# Side-chain swaps in a nanobody against an HPt domain-containing protein

The target, an HPt domain-containing protein from a Crocinitomicaceae bacterium: MMQGNTSLVDDLVVHFVNHTPQLIDRFEVSLNAGDWNALFGATQRLMSSFRLLQQTEAIDLLNALNEQQVQIMTVTERSQLCQQLRVAVEEFA

The starting nanobody: QVQLQESGGGLVQPGGSLRLSCAASGTLFSSNMHGWYRQAPGKERELVASILPAGFLVYAESVEGRFTISRDNVKNTLYLQMNSLKPEDTAMYYCRDENTNSWGQGTQVTVSS

A model of the two together, with the target as the first chain:
């Protein structure tokens, strides 16, 4: 156990917990716009954050999306996908 | 190419439960999005519940907490467990493979007070 590193880990966790909701907001804007290129970039940044937070389910969800699925999602599906990503941040904190 | 057929509809009293099944003639790919939709008389067809990639579940606000969608990839069957049914749940219910835009013929659910 890294007892001496607890404060550093807490600082990194706080940073990503505070920053990841902004990444989700940007992801949501791109998702709702149907802009796959922008969404791909937002997805990569989100996956990097979720890897540090060890949120495997969120990573799996993001990896499974493709352009076709993004184009056919209903408003309800897009909204709840984004909410699930937000829950993943909250569950870590 | 997937053919879908719903079953399990019927007449039920308010507060009751029903379990809808949707049998597929082909493989229900776990990477596809699958959903249940409903259409009440005089209304447009609306999403009730769906399964997104990686198994993430989506529910319409009107049914959240009362309905449960699930998928059995071994039996190639999509399910909708409907609890605490209300008269406003009365509709024709359809299953759909969203990626292929394949629909079943529907099963009627009638909740009568």
């Amino acid at each position: 156990m890294m007892q001496g590193n607890t404060s550093l880990v807490d600082d990194l966790v706080v940073h990503f917990v505070n920053h990841t909701p902004q990444l989700i907001d940007r992801f949501e804007v791109s998702l709702n716009a149907g802009d796959w290129n922008a969404l791909f970039g937002a997805t990569q940044r989100l996956m990097s954050s979720f890897r540090l937070l060890q949120q495997t389910e969120a990573i799996d969800l993001l990896n499974a999306l493709n352009e076709q699925q993004v184009q056919i999602m209903t408003v309800t599906e897009r909204s709840q996908l984004c909410q699930q990503l937000r829950v993943a941040v909250e569950e870590f904190a | 190419q997937v053919q879908l057929q719903e079953s399990g509809g019927g007449l039920v009293q308010p507060g009751g439960s029903l379990r809808l099944s949707c049998a597929a003639s082909g493989t229900l790919f776990s990477s596809n999005m699958h959903g249940w939709y409903r259409q009440a008389p005089g209304k447009e067809r609306e999403l009730v519940a769906s399964i997104l990639p990686a198994g993430f579940l989506v529910y319409a606000e009107s049914v959240e907490g009362r309905f449960t969608i699930s998928r059995d990839n071994v039996k190639n069957t999509l399910y909708l467990q409907m609890n605490s049914l209300k008269p406003e749940d009365t509709a024709m219910y359809y299953c759909r493979d969203e990626n292929t835009n394949s629909w079943g013929q529907g099963t009627q659910v009638t909740v009568s007070s």

Residues were numbered sequentially along each chain, not by an antibody scheme. All structures and outcomes were computed, and none was confirmed by experiment.

The site was mostly helical, spanning target Asp60 to Gln84, with Asn66, Met73 and Thr74 in loops. The binder's CDR1 met target Gln69, Ile72 and Met73. CDR2 covered target Asp60, Leu61, Ala64 and the stretch from Thr76 to Gln84, while CDR3 lay near target Gln68 and Glu77. Each trial was built on and compared with the incumbent, the best design so far.

## Trial 1

With p.Asn32His and p.Glu98Tyr, the predicted grip on the target tightened, and both swaps were kept. In CDR3, Glu98 had placed a negative charge beside target Glu77. Tyr98 instead hydrogen-bonded to that residue and packed against it and target Ile72, plausibly turning repulsion into attraction. In CDR1, His32 made no steady contact, though its contribution was not isolated. Elsewhere, binder Tyr37 gained target Thr74, while backbone hydrogen bonds to target Gln68 and Gln69 disappeared.

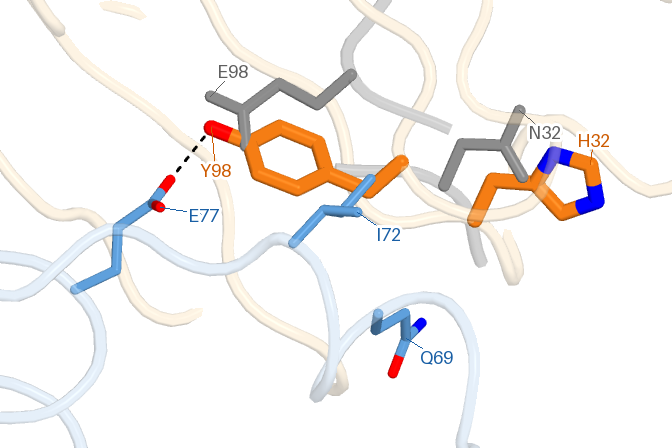
Swaps p.Glu98Tyr and p.Asn32His with target Gln69, Ile72 and Glu77; old side chains are gray, new ones orange and target residues blue. Dashes in these pictures mark polar contacts in a single prediction; some don't hold up in repeat predictions, and the text doesn't count them.

## Trial 2

Here p.Pro53Thr and p.Asn99Gln sharply lowered predicted binding, leaving no reliable pose. Binder Pro53, in CDR2, had rested on target Ala64, and Asn99, in CDR3, had hydrogen-bonded to target Gln69. Losing proline's ring may have relaxed CDR2, but this pair alone could not assign blame.

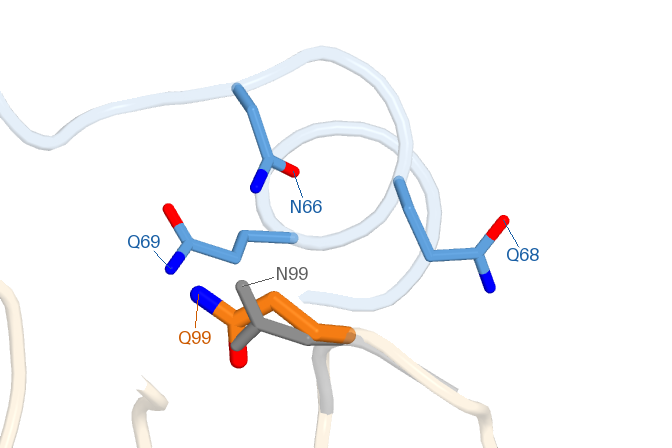
Swap p.Asn99Gln, overlaid on the earlier pose, with target Asn66, Gln68 and Gln69.

## Trial 3

Against the incumbent, p.Leu57Val with p.Tyr59Val lost heavily on predicted binding and could not be placed with confidence. In CDR2, Leu57 had only grazed target Gln80, and Tyr59 had bonded to it through the backbone. Valine retains those backbone atoms, so the contacts did not explain the loss.

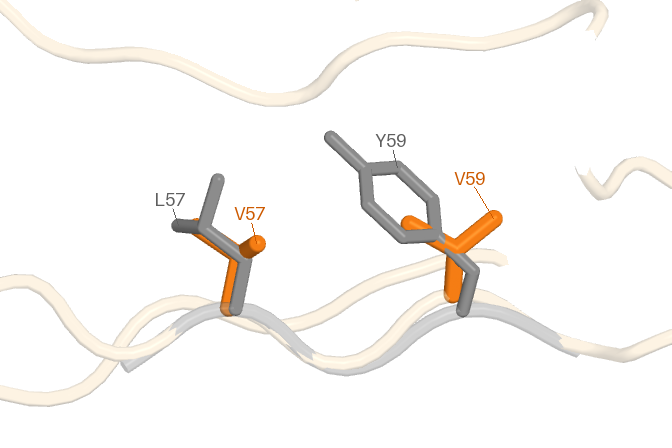
Swaps p.Tyr59Val and p.Leu57Val, overlaid on the earlier pose.

## Trial 4

The modelled grip of the p.Ser50Thr, p.Tyr59Trp variant loosened greatly, and its placement was uncertain. Binder Ser50, in CDR2, had hydrogen-bonded to target Glu77. Threonine keeps a hydroxyl but adds a methyl group, and tryptophan outgrows tyrosine, so either might have crowded its surroundings.

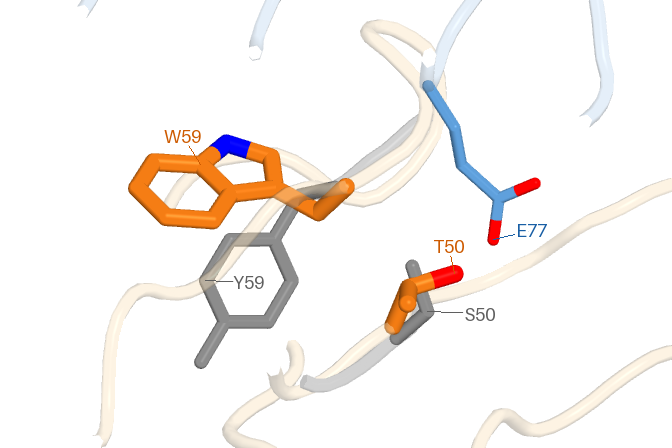
Swaps p.Tyr59Trp and p.Ser50Thr, overlaid on the earlier pose, with target Glu77.

## Trial 5

Here p.Phe29Ser and p.Ser31Thr, both in CDR1, raised predicted binding and were carried forward. Ser31 had merely brushed target Gln69, whereas Thr31 packed on target Ala64, a small nonpolar surface suited to threonine's methyl group. Binder position 29 had no steady contact with either side chain, although an indirect effect remained possible.

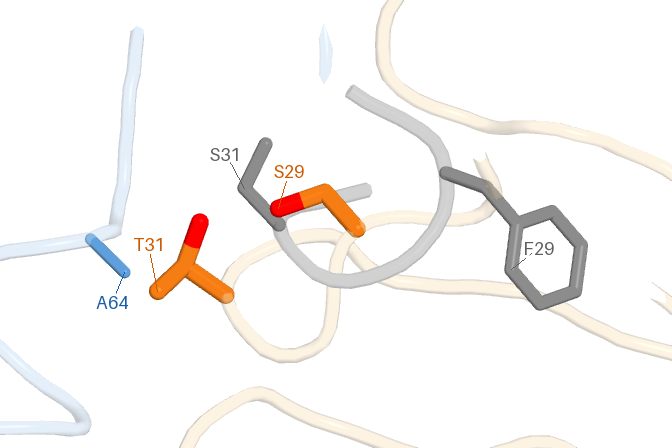
Swaps p.Ser31Thr and p.Phe29Ser with target Ala64.

## Trial 6

Against the incumbent, p.Ser50Asn with p.Asn101Trp fell far behind on predicted binding, yielding no dependable complex. Binder Ser50 had bonded to target Glu77, and Asn101, in CDR3, had lain against target Ile72. Both replacements were larger and perhaps did not fit.

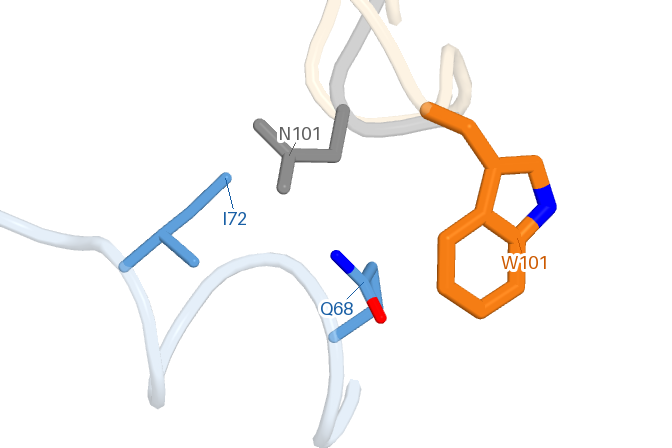
Swap p.Asn101Trp, overlaid on the earlier pose, with target Gln68 and Ile72.

## Trial 7

With p.Pro53Val and p.Phe56Leu in CDR2, the computed grip loosened. Val53 kept proline's contacts with target Leu61 and Ala64 and added Leu65, while Leu56 kept target Gln84 and added Leu81. However, binder Leu47 lost target Thr76, Leu52 traded target Leu81 for Glu77, and Tyr59 lost its backbone bond to target Gln80. The new nonpolar contacts seemed to come at their neighbors' expense.

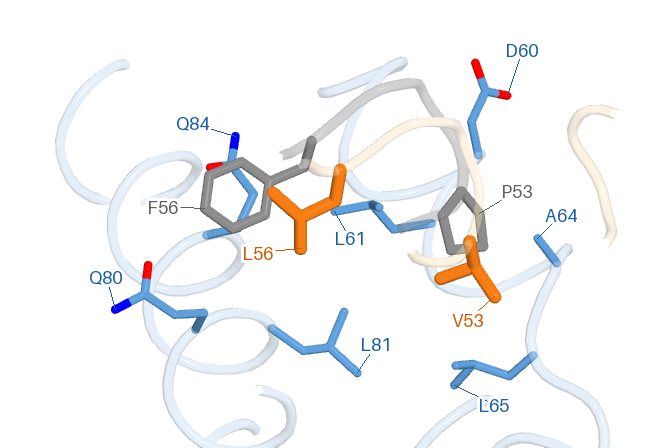
Swaps p.Pro53Val and p.Phe56Leu with target residues including Leu61, Ala64, Leu65, Leu81 and Gln84.

## Trial 8

Here p.Phe56Tyr and p.Tyr98Ala lowered predicted binding steeply. Tyr56 added target Gln80 to the existing Gln84 contact. Ala98 still touched target Ile72 and made a backbone bond to Gln68, but the packing and hydrogen bond with target Glu77 were gone. Binder Asn101 also lost target Ile72. Alanine was probably too short to bridge this surface.

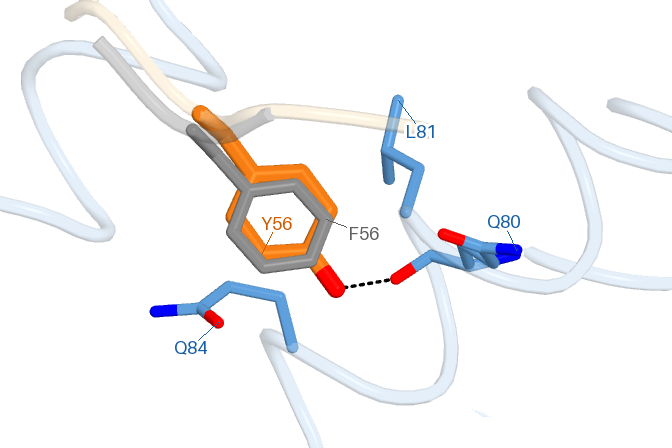
Swap p.Phe56Tyr with target Gln80, Leu81 and Gln84.

## Trial 9

Against the incumbent, p.Phe56Tyr with p.Tyr59Ser likely lost on binding, as modelled. Tyr56 hydrogen-bonded to target Gln80, but Ser59 lost the backbone bond to that residue, and binder Val58 lost target Glu77. The drop was smaller than in trial 8, which shared Tyr56, suggesting that the ring at binder position 98 mattered more than the one at 59.

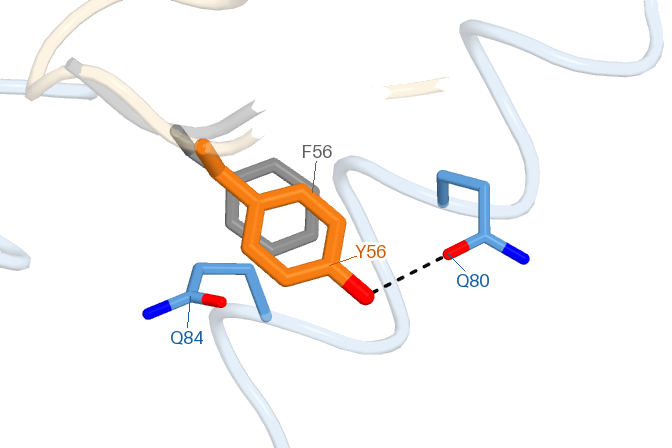
Swap p.Phe56Tyr with target Gln80 and Gln84.

## Trial 10

The predicted grip of the p.Pro53Ile, p.Asn99Leu variant loosened. As with valine, Ile53 reached target Leu65 while binder Leu52 slipped from target Leu81 to Glu77. Leu99 packed on target Gln69 but, lacking an amide, gave up the hydrogen bond that Asn99 had by then formed with target Asn66. Either change could have been costly.

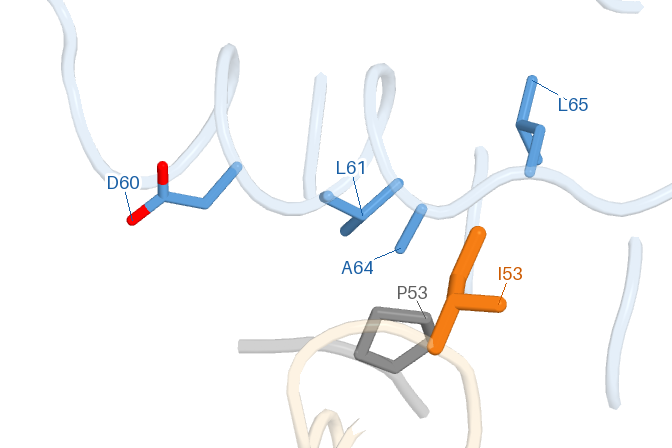
Swap p.Pro53Ile with target Asp60, Leu61, Ala64 and Leu65.

## Trial 11

Here p.Phe56Ile and p.Val58Tyr cut predicted binding severely, and no trustworthy pose emerged. Binder Phe56 had lain on target Gln84, and Val58 against target Thr76, Glu77 and Gln80. Removing one flat ring and inserting another where compact valine had fitted may have spoiled CDR2's match to the helix.

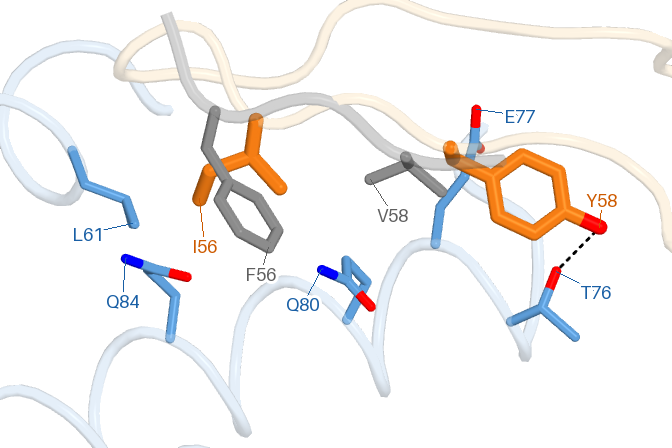
Swaps p.Phe56Ile and p.Val58Tyr with target Leu61, Thr76, Glu77, Gln80 and Gln84.

## Trial 12

Against the incumbent, p.Pro53Val with p.Tyr98Arg lost by a wide margin on predicted binding, with no convincing placement. Arginine might in principle pair with target Glu77, but it lacks the ring that had packed on target Ile72. Since Val53 had allowed a pose in trial 7, Arg98 was the stronger suspect.

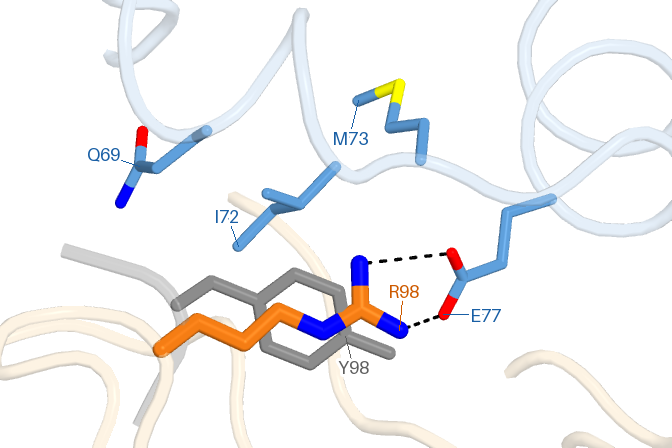
Swap p.Tyr98Arg with target Gln69, Ile72, Met73 and Glu77.

## Trial 13

With p.Pro53Ile and p.Leu57Tyr, the modelled grip loosened greatly. Tyr57 gained a backbone bond to target Gln84, but Ile53 traded target Ala64 for Asp60, and binder Ala54 lost target Leu61. CDR2 appeared to have shifted off its nonpolar footing.

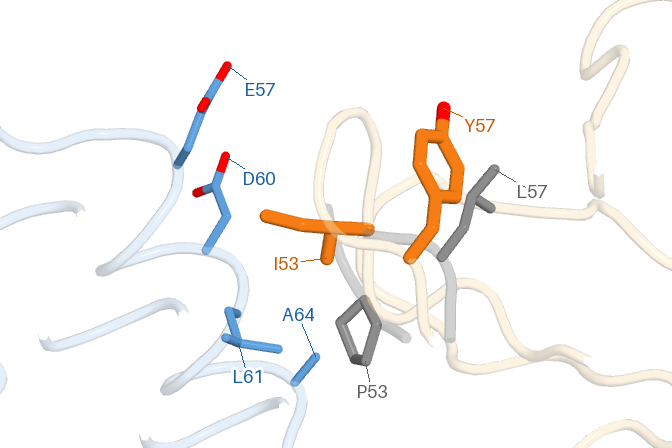
Swaps p.Pro53Ile and p.Leu57Tyr with target Glu57, Asp60, Leu61 and Ala64.

## Trial 14

Here p.Leu28Ile and p.Asn99Gln raised predicted binding, and the variant became the incumbent. Gln99 kept the hydrogen bond to target Asn66 and also packed on Gln69, an extra methylene apparently letting it reach both. Position 28, in CDR1, made no steady contact before or after, though it could have contributed indirectly. This result cast suspicion on Thr53 in trial 2.

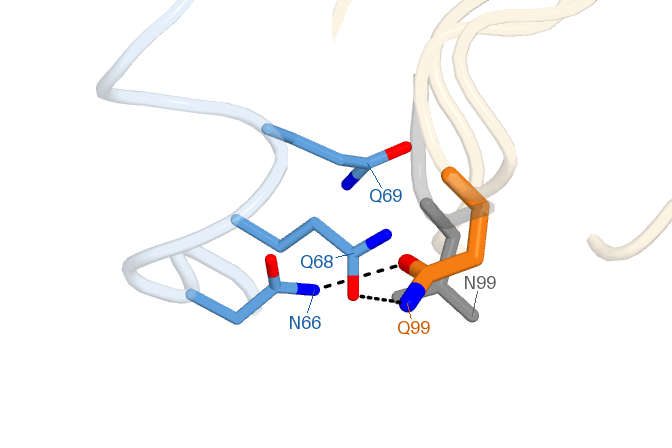
Swap p.Asn99Gln with target Asn66, Gln68 and Gln69.

## Trial 15

Against the incumbent, p.Pro53Thr with p.Leu57Arg trailed far behind on predicted binding and found no credible pose. Binder Pro53 had packed on target Leu61 and Ala64, while Leu57 had hardly met the target. The repeat of trial 2's outcome again suggested that threonine could not stand in for proline, although arginine may have contributed.

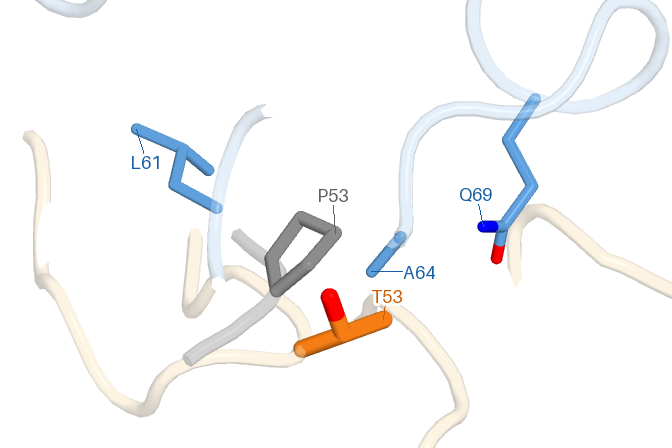
Swap p.Pro53Thr, overlaid on the earlier pose, with target Leu61, Ala64 and Gln69.

## Trial 16

The computed grip of the p.His32Leu, p.Ser50His variant loosened drastically, leaving its position unresolved. Binder His32 had only skimmed target Gln69, whereas Ser50 had bonded to target Glu77. Threonine, asparagine and histidine can all donate hydrogen bonds, so their shared outcome at position 50 pointed to limited room, though each came with another swap.

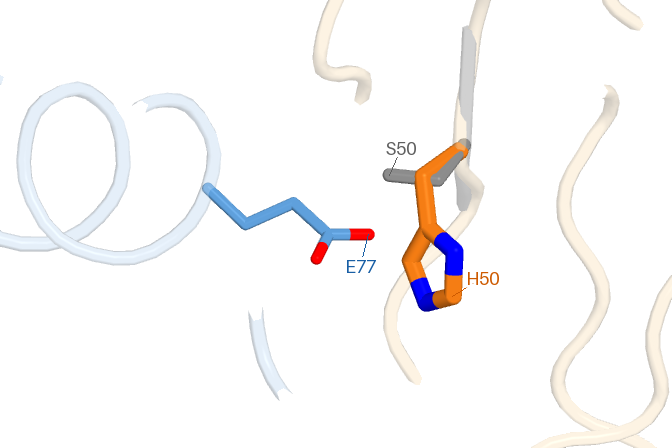
Swap p.Ser50His, overlaid on the earlier pose, with target Glu77.

## Trial 17

Here p.Phe56Leu and p.Gln99Asn lowered predicted binding. Leu56 kept target Gln84 but lost Gln80, and Asn99 bonded to target Gln69 instead of Asn66. Binder Met33 lost its backbone bond to target Gln69, and Tyr98 its packing there. Both smaller side chains seemed to cover less of the site.

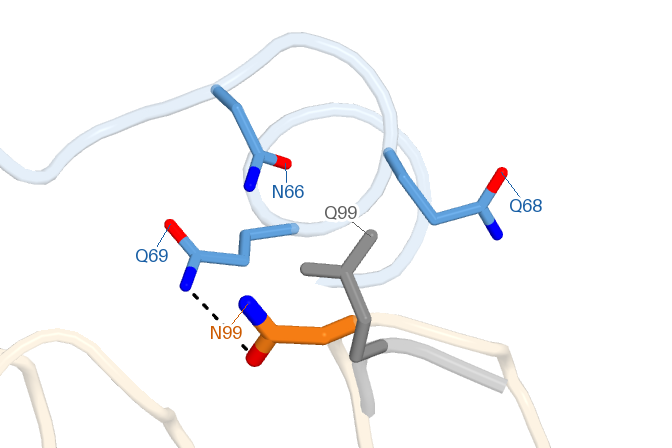
Swap p.Gln99Asn with target Asn66, Gln68 and Gln69.

## Trial 18

Against the incumbent, p.Tyr98Glu with p.Gln99Asn lost heavily on predicted binding, with no assured pose. The pair removed the ring that had spanned target Gln69, Ile72 and Glu77 and restored an acid at that position. Earlier incumbents had tolerated Asn99, so lost packing and repulsion from target Glu77 were the likelier causes.

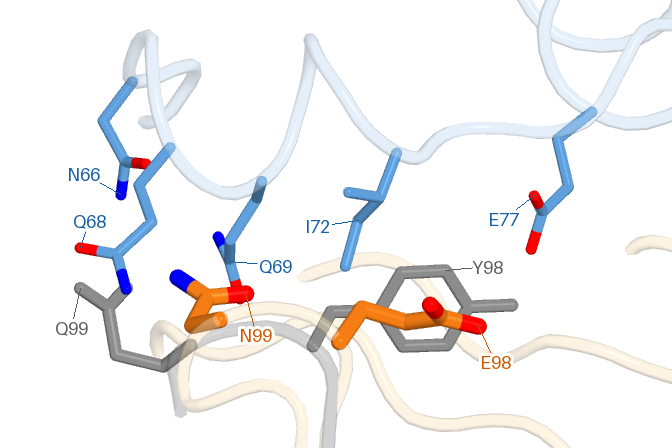
Swaps p.Tyr98Glu and p.Gln99Asn, overlaid on the earlier pose, with target Asn66, Gln68, Gln69, Ile72 and Glu77.

## Trial 19

With p.Tyr98Arg and p.Gln99Asn, the predicted grip loosened greatly, and the pose was again unreliable. A positive charge facing target Glu77 thus did not rescue the previous variant. Together with the alanine result, this suggested that binder position 98 depended on tyrosine's shape and hydroxyl more than on charge.

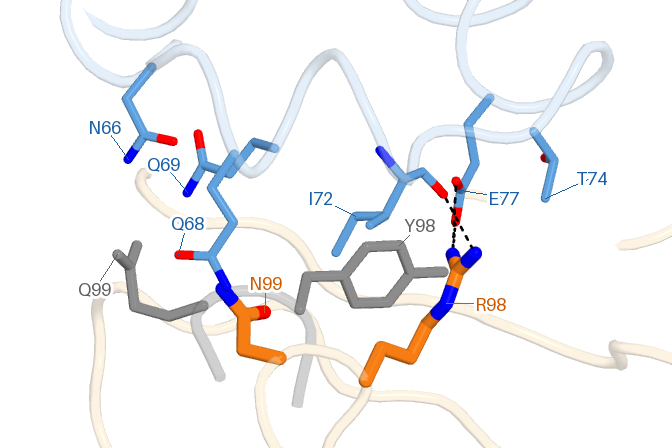
Swaps p.Tyr98Arg and p.Gln99Asn with target residues including Asn66, Gln69, Ile72 and Glu77.

## The final design

The best design came from trial 14 and carried p.Leu28Ile, p.Phe29Ser, p.Ser31Thr, p.Asn32His, p.Glu98Tyr and p.Asn99Gln. It was predicted to bind far better than the start, with a confidently modelled interface.

Its sequence: QVQLQESGGGLVQPGGSLRLSCAASGTISSTHMHGWYRQAPGKERELVASILPAGFLVYAESVEGRFTISRDNVKNTLYLQMNSLKPEDTAMYYCRDYQTNSWGQGTQVTVSS

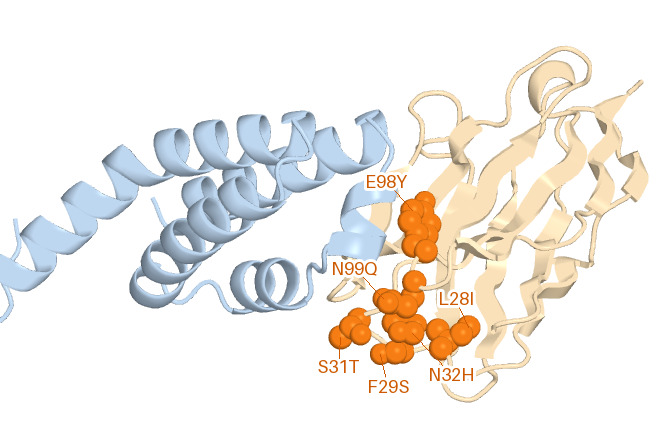
The final complex, with the target pale blue, the binder pale orange and side chains differing from the start as orange spheres.

## What the target wanted

Because swaps came in pairs, preferences at single positions remained inferences. Around target Glu77, the predictions favored neutral hydroxyl groups on the binder: a small serine at 50 and a tyrosine at 98, whose ring also covered target Gln69 and Ile72. They favored glutamine at binder position 99 to span target Asn66 and Gln69, and threonine at 31 against target Ala64.

In CDR2, they favored the original residues: Pro53 on target Leu61 and Ala64, Phe56 across target Gln80 and Gln84, compact Val58 by target Thr76 and Glu77, and Tyr59 with its backbone bonded to target Gln80. Binder Met33, Tyr37, Leu47, Leu52, Ala54 and Arg96 supplied further packing but were never varied.

The predictions argued against a charged or very small side chain at binder position 98, anything larger than serine at 50, and replacing Pro53 or Phe56, even when the replacement made new contacts of its own.